# Minibinder substitutions against a GLPGLI family protein

The target was a GLPGLI family protein from Cytophagales.

Target sequence: MTSRLFFLFILPLSLVWSISNGQCVVKNDYAGRLVTICNGYQPKAGFFMNRPDQSQTPKTTVYLGSPYLTFPVYEDGVLEVNHYQTSCKIAFNLVTHQVLCRFESDSIEHAVLPDAFRVGAQRFVRKSGPQGPPVYYKVLYAGKSKVLAQIKGTLQETKREAYRLEEFDGIYTRQERYLIELENKAPQAVTLSRKSVLRVLDHTSDPLPSTTLKNKLTVPELIEAVAAYDGFQ

Starting binder: MLVIDVKFKGGETVKVLFYTKKEAKVDAEAKPDKDSDNFILIVKAKLDGKESEKEITLRPSTKKATLLVNDDGTLINLGAF

The predicted pose of the binder on its target:
Amino acid sequence: MTSRLFFLFILPLSLVWSISNGQCVVKNDYAGRLVTICNGYQPKAGFFMNRPDQSQTPKTTVYLGSPYLTFPVYEDGVLEVNHYQTSCKIAFNLVTHQVLCRFESDSIEHAVLPDAFRVGAQRFVRKSGPQGPPVYYKVLYAGKSKVLAQIKGTLQETKREAYRLEEFDGIYTRQERYLIELENKAPQAVTLSRKSVLRVLDHTSDPLPSTTLKNKLTVPELIEAVAAYDGFQ
Amino acid sequence: MLVIDVKFKGGETVKVLFYTKKEAKVDAEAKPDKDSDNFILIVKAKLDGKESEKEITLRPSTKKATLLVNDDGTLINLGAF
Repeated sequence: MTSRLFFLFILPLSLVWSISNGQCVVKNDYAGRLVTICNGYQPKAGFFMNRPDQSQTPKTTVYLGSPYLTFPVYEDGVLEVNHYQTSCKIAFNLVTHQVLCRFESDSIEHAVLPDAFRVGAQRFVRKSGPQGPPVYYKVLYAGKSKVLAQIKGTLQETKREAYRLEEFDGIYTRQERYLIELENKAPQAVTLSRKSVLRVLDHTSDPLPSTTLKNKLTVPELIEAVAAYDGFQ
Repeated sequence: MLVIDVKFKGGETVKVLFYTKKEAKVDAEAKPDKDSDNFILIVKAKLDGKESEKEITLRPSTKKATLLVNDDGTLINLGAF
């Protein structure tokens, strides 16, 4: 049995959602919930064109939540490229990891690929190669070693019944994945567990101040463990 | 914001955007990269009498490049997609 005809479909998930030709706006609804409203057009079946006289059906979708790191979507920040820094308004999409900026007060959005950026107290660094989708990691701790978080947004679409009011077409969720980057080594994934962290730190003794019967860690405890490790080095 | 559309034989048009807070003269052109299928975008800026030039290697699929003309005249590549 030969496997010479394996086809891998590599689709950028976020690009498929962006191709709807719609604009999306993030705002609060009447109940104060954060929602994302997208307006787009779809051609009739079997016929797809961008010309003005082509039949297209208007489509509005409403999602609970937002793909963006912050609300308001654009906040004051700093881009870093080749050690140059520039201030702008920054939007960070957690689904695509696309970074957008505005250099003027309001009107022109630029897709950018900084080496790092900061929004408020949160700093992100790029860990993607020059080809392929951007990947940014939040820096939770930076000593001799680093603690990083990869934050991935996901849109979970739902099917709703045609006659129900106030149903959403989907929900944005977020998940975080943690990594330890030891000096001069690649980042290694960890879970919030004592066993996972000690395996990466290669310790003969527990770096935590006291041992409990629970093996779960909080994020501050992960940071403290790595900082204690840096103190022994 | 200054925009230059650069056409390159064998490839599509690349839109080159220059952001600058000061009045600047900008230029862009493309040439093939002899070592690959890529092309080299040559960008230039003149600001306050200072001239700067930068070469950026771009994939054939690239549609847009965004540059900052810094107040000191330096050209900074903010991203190309």

All structures and binding effects here were computed, so none should be taken as a laboratory result.

## The binder's last strand

The first variant, Tyr19Phe with Leu78Met, came out behind the starting design in the prediction. Binder Tyr19, in strand 2, had rested against target Phe103. Leu78, in the last strand, had contacted target Phe103 and Val112 and made a backbone hydrogen bond with Leu113. The variant could not be placed reliably, leaving it unclear whether the lost hydroxyl or the more flexible methionine mattered.

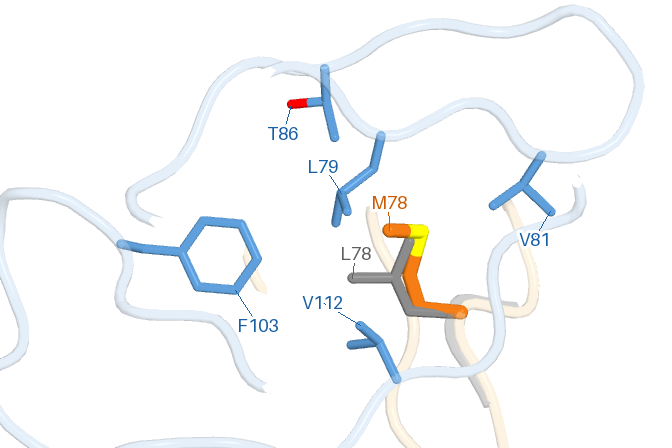
Leu78Met near target Leu79, Val81, Phe103 and Val112, with the old side chain gray, the new one orange and target residues blue. These views use one predicted model apiece and draw its polar contacts as dashes; the text counts only contacts that most of the models share.

With Leu78Asp and Phe81Leu, the modelled interface deteriorated sharply, and no dependable pose emerged. The binder's terminal Phe81 had lain against target Ala111, Val112 and Leu113. A charge among Leu78's nonpolar partners was probably costly, though the smaller residue at 81 may also have contributed.

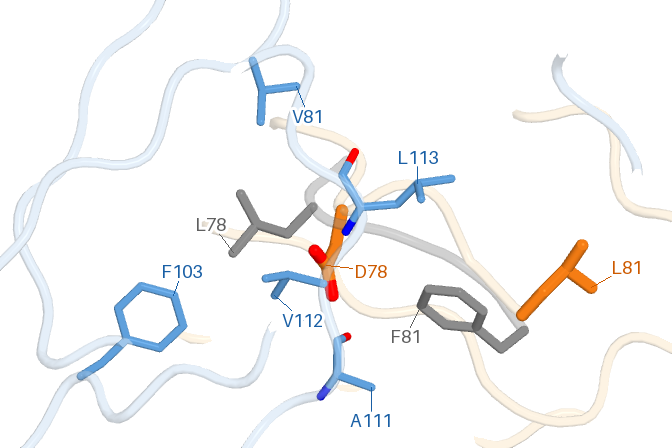
Leu78Asp and Phe81Leu laid onto the earlier pose, near target Phe103, Ala111, Val112 and Leu113.

Ile76Met plus Leu78Ile fell far behind in the prediction, also without a trustworthy pose. Binder Ile76 had sat against target Val81 and Tyr84. Both replacements were hydrophobic, which suggested that shape mattered at one or both positions.

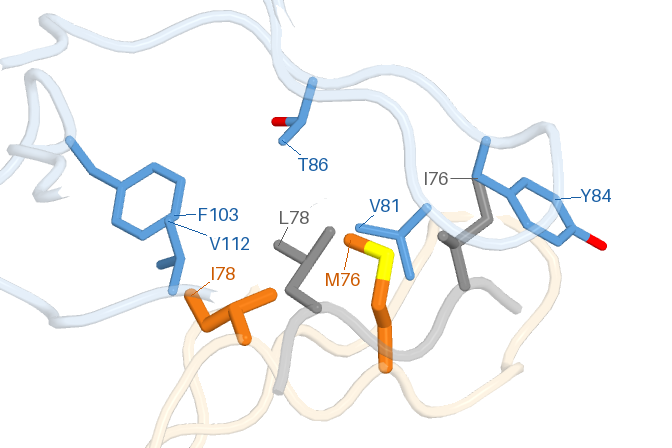
Ile76Met and Leu78Ile beside target Val81, Tyr84, Phe103 and Val112.

## Binder loops

Thr20Ser with Arg59Lys came out ahead in the prediction and became the baseline. Binder position 20 had no lasting target contact before or after. Arg59 had touched and hydrogen-bonded to target Gln131, whereas Lys59 made no steady contact. That bond was evidently dispensable, but the contacts did not explain the gain.

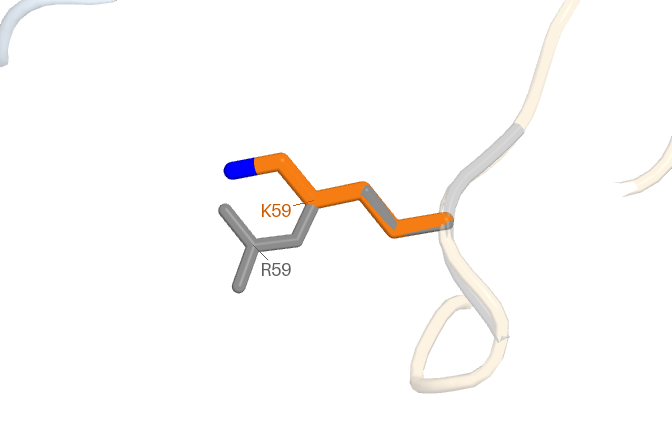
Arg59Lys with the old binder laid onto the new pose, and no target residue close enough to draw.

## The binder's C-terminal hairpin and its surroundings

The modelled interface deteriorated badly with Glu12Phe and Phe81Trp, and the binder's placement became uncertain. Its Glu12, in strand 2, had made no steady target contact, while Phe81 had covered target Ala111 and Val112. Tryptophan may have been too bulky there, although the new phenylalanine at 12 could not be excluded as the cause.

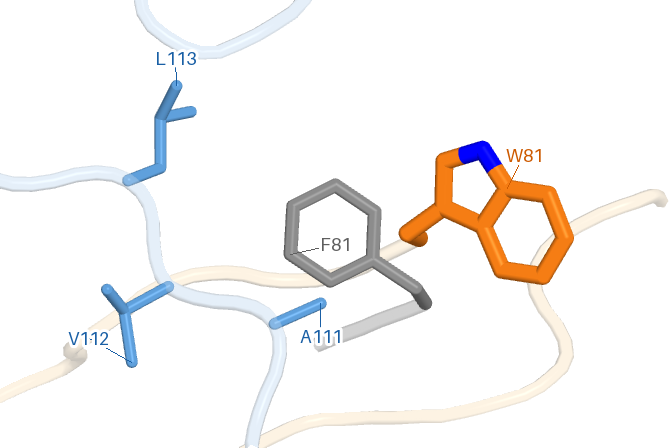
Phe81Trp beside target Ala111, Val112 and Leu113.

Thr66Ala and Phe81Ile together came out far behind the baseline, with no reliable pose predicted. Binder Thr66, in strand 6, had leaned on target His110. Alanine offered less surface and no hydroxyl, while isoleucine lacked the flat ring that had met target Ala111 and Val112. Either loss could have been responsible.

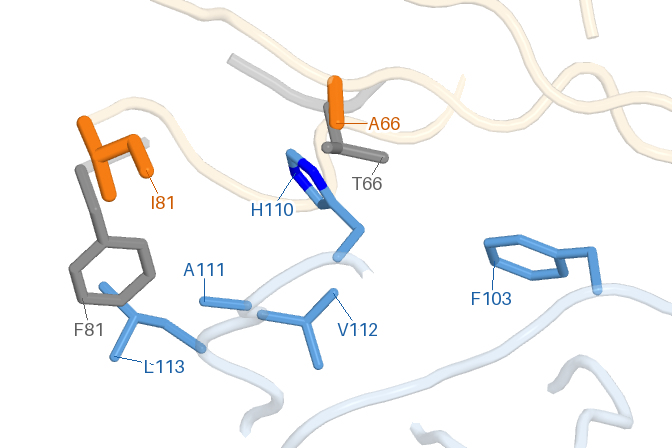
Thr66Ala and Phe81Ile near target His110, Ala111, Val112 and Leu113.

Next came Ile76Lys with Asn77Leu, and the modelled interface deteriorated severely. Binder Asn77 had only grazed target Val81, whereas Ile76 had fitted against Val81 and Tyr84. A charge on that hydrophobic patch seemed the likelier problem, but there was no credible pose to check.

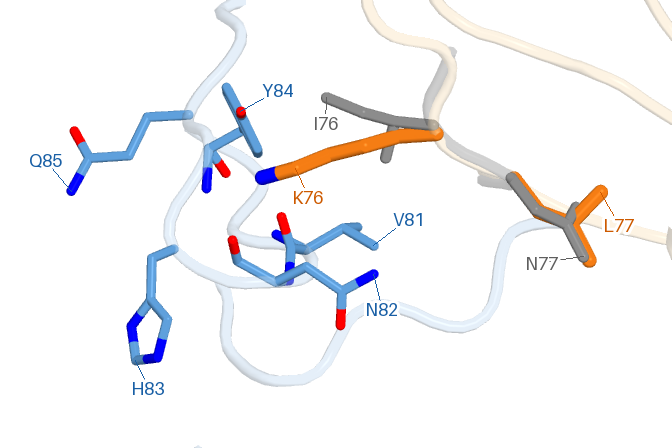
Ile76Lys and Asn77Leu laid onto the earlier pose, near target Val81, Asn82 and Tyr84.

Lys64His combined with Gly79Leu landed far behind in the prediction and gave no settled pose. Binder Lys64, in strand 6, had brushed target Glu109, and Gly79 had lightly touched target Ala111, Val112 and Leu113. Leucine may have crowded that close approach, next to Leu78's backbone hydrogen bond.

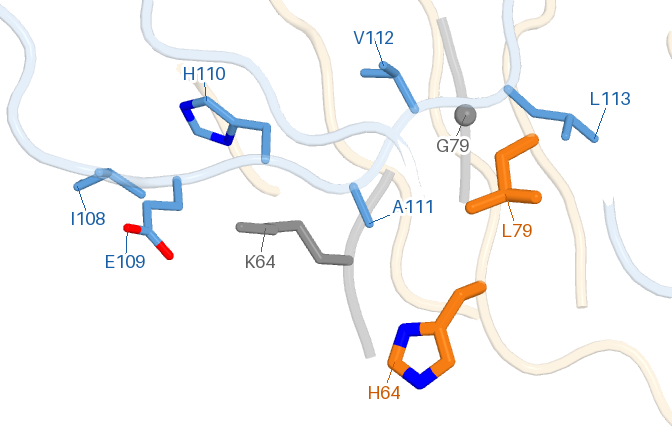
Lys64His and Gly79Leu along the target stretch from Ile108 to Leu113.

Lys64Pro alone also made the modelled interface deteriorate greatly, leaving the pose unresolved. Proline lacks a backbone NH and may have distorted the binder's strand. However, both replacements tried at 64 removed a positive charge near target Glu109, so that light contact may have mattered too.

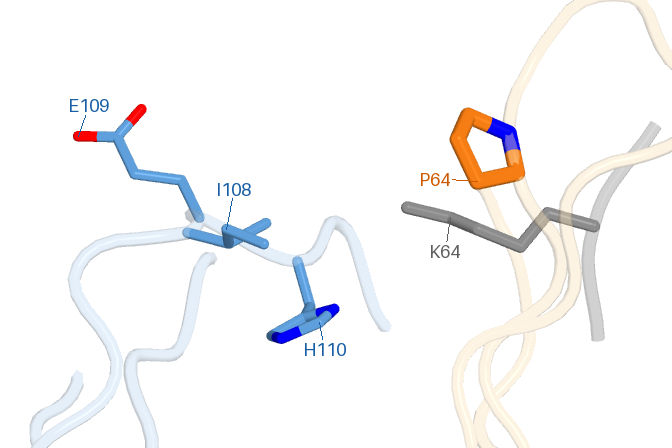
Lys64Pro near target Ile108, Glu109 and His110.

## Around target His110, Tyr84 and Phe103

Met1Asn with Thr74Ile came out behind in the prediction. Binder Met1 had contacted target His110, but Asn1 found no steady partner. In the last strand, Ile74 still touched target Tyr84 but lacked threonine's hydrogen bond to it, and binder Asn70 lost its contact with that tyrosine. Either substitution could have accounted for the decline.

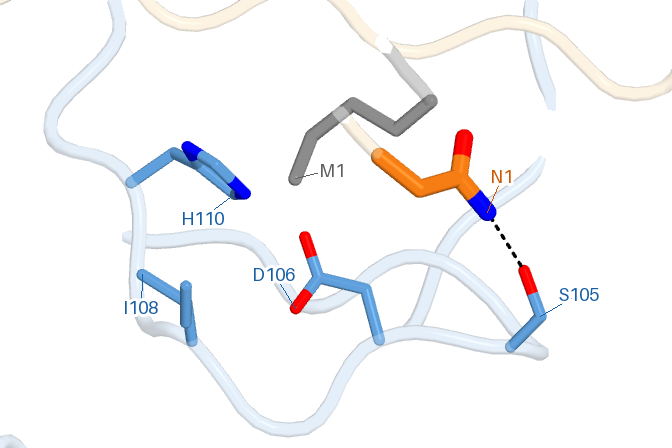
Met1Asn near target Ser105, Asp106, Ile108 and His110.

Leu78Phe, made on its own, fell far behind the baseline in the prediction. The binder's leucine had nestled among target Val81, Phe103 and Val112 while its backbone bonded to Leu113; with phenylalanine, no convincing pose remained. Together with the earlier variants at 78, this suggested a site suited to leucine's particular shape.

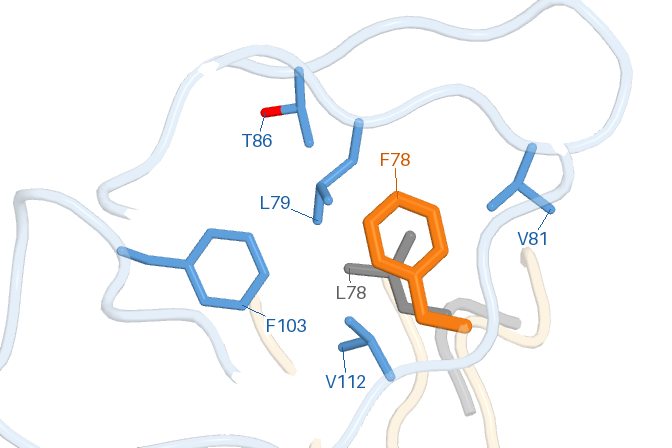
Leu78Phe among target Leu79, Val81, Phe103 and Val112.

The modelled interface improved with Tyr19His and Leu68Val, and both were carried into the new baseline. Binder His19 kept a ring against target Phe103, while position 68, in strand 6, switched from target Thr86 to Phe103. Binder Met1 also reached Phe103, and Leu17 gained target Ile108 and His110. Meanwhile, the Asn70 contact and Thr74 hydrogen bond with target Tyr84 disappeared, as did Leu78's contact with target Val81. The smaller side chains may have let the binder settle toward Phe103 and His110, but neither was tested alone.

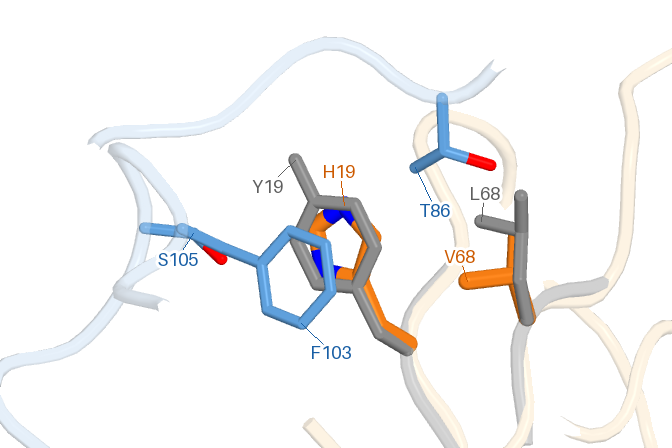
Tyr19His and Leu68Val near target Thr86, Phe103 and Ser105, with the old binder laid onto the new pose.

## Binder strand 3

Ala28Val came out far behind in the prediction. Neither side chain had a steady target contact, yet the pose shifted and binder Leu17 lost target Ile108. The extra bulk may have acted indirectly, through the binder's own fold.

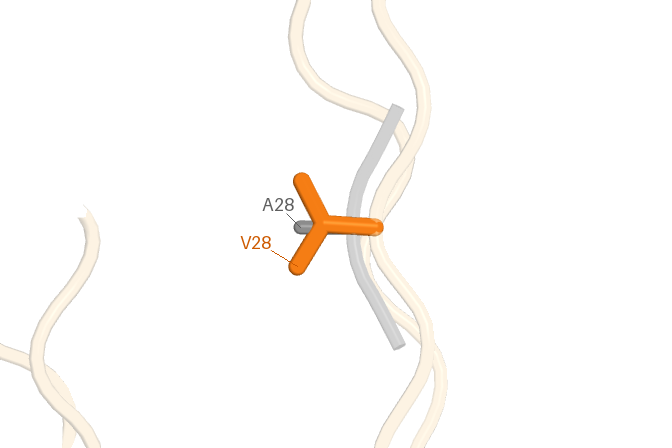
Ala28Val with the old binder laid onto the new pose, and no target residue near enough to show.

## Target Tyr84 and the Ile108–His110 loop

With Asn70Glu and Thr74Val, the modelled interface deteriorated. Binder Asn70, in strand 6, had only skimmed target Tyr84, whereas Glu70 lay against it and hydrogen-bonded to target Thr86. Val74 retained threonine's contact with Tyr84. Elsewhere, binder Met1 lost target Phe103 and Leu17 lost target Ile108, losses that may have outweighed the new bond.

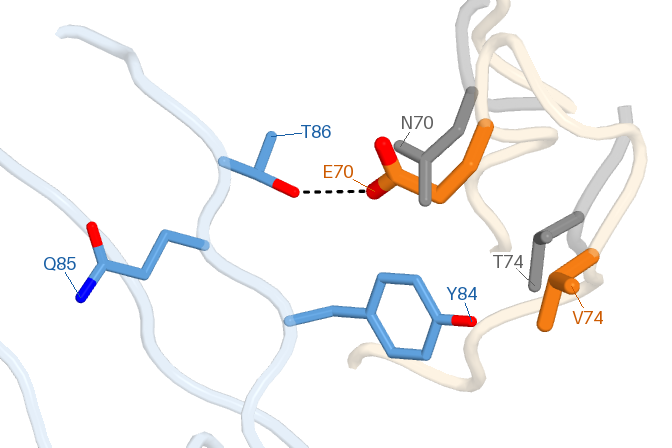
Asn70Glu and Thr74Val beside target Tyr84, Gln85 and Thr86.

Leu17Tyr came out far ahead in the prediction and was kept. In binder strand 2, tyrosine met the same target residues as leucine had, Ile108 and His110, and its broad ring plausibly covered them better. Binder Asn70 also regained its contact with target Tyr84, and Thr74 its hydrogen bond, suggesting better seating across the interface.

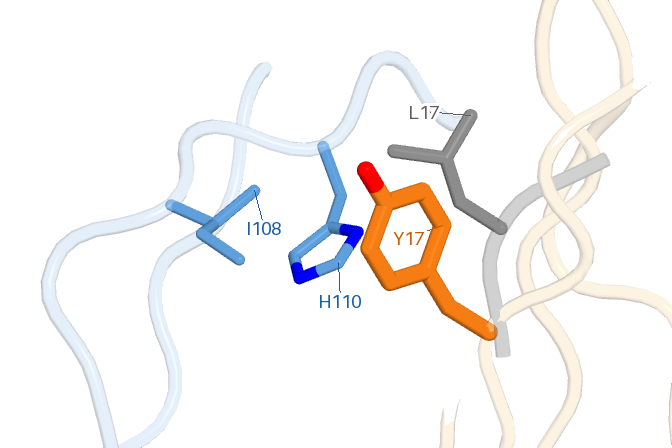
Leu17Tyr against target Ile108 and His110.

## What the target wants from a binder

The best design carried Leu17Tyr, Tyr19His, Thr20Ser, Arg59Lys and Leu68Val. It came out far ahead of the start in the prediction, with a confidently modelled interface.

Final binder: MLVIDVKFKGGETVKVYFHSKKEAKVDAEAKPDKDSDNFILIVKAKLDGKESEKEITLKPSTKKATLVVNDDGTLINLGAF

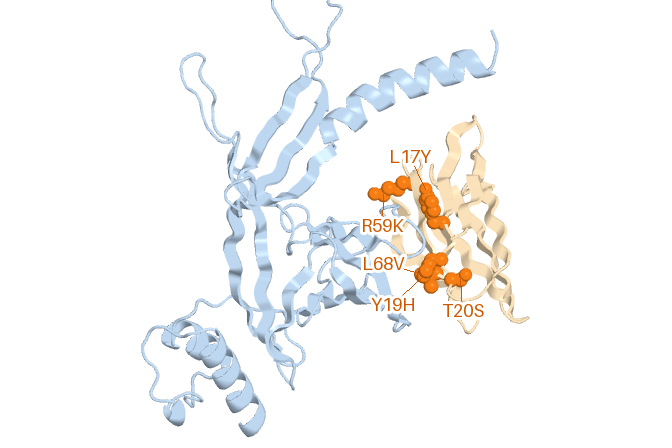
The whole final complex, with the target pale blue, the binder pale orange and side chains that differ from the start as orange spheres.

The predictions favored keeping the binder's last strand hydrophobic at three positions: Ile76 against target Val81 and Tyr84, Leu78 against target Leu79 and Val112 with its backbone bond to Leu113, and Phe81 over target Ala111 to Leu113. Of these, only Leu78 was changed in isolation.

They also favored an aromatic at binder position 17 for target Ile108 and His110, and His19, introduced with Val68, beside target Phe103. Binder Met1 spanned Phe103 and His110, while Thr66 hydrogen-bonded to His110. Target Tyr84 was met by small polar binder residues, with Asn70 touching it and Asp72 and Thr74 supplying hydrogen bonds.

The predictions argued against phenylalanine at binder position 78, proline at 64 and valine at 28. On the weaker evidence of paired substitutions, they also disfavored charges at 76 or 78, bulk at 79, replacing Phe81 and removing the hydroxyl at 74.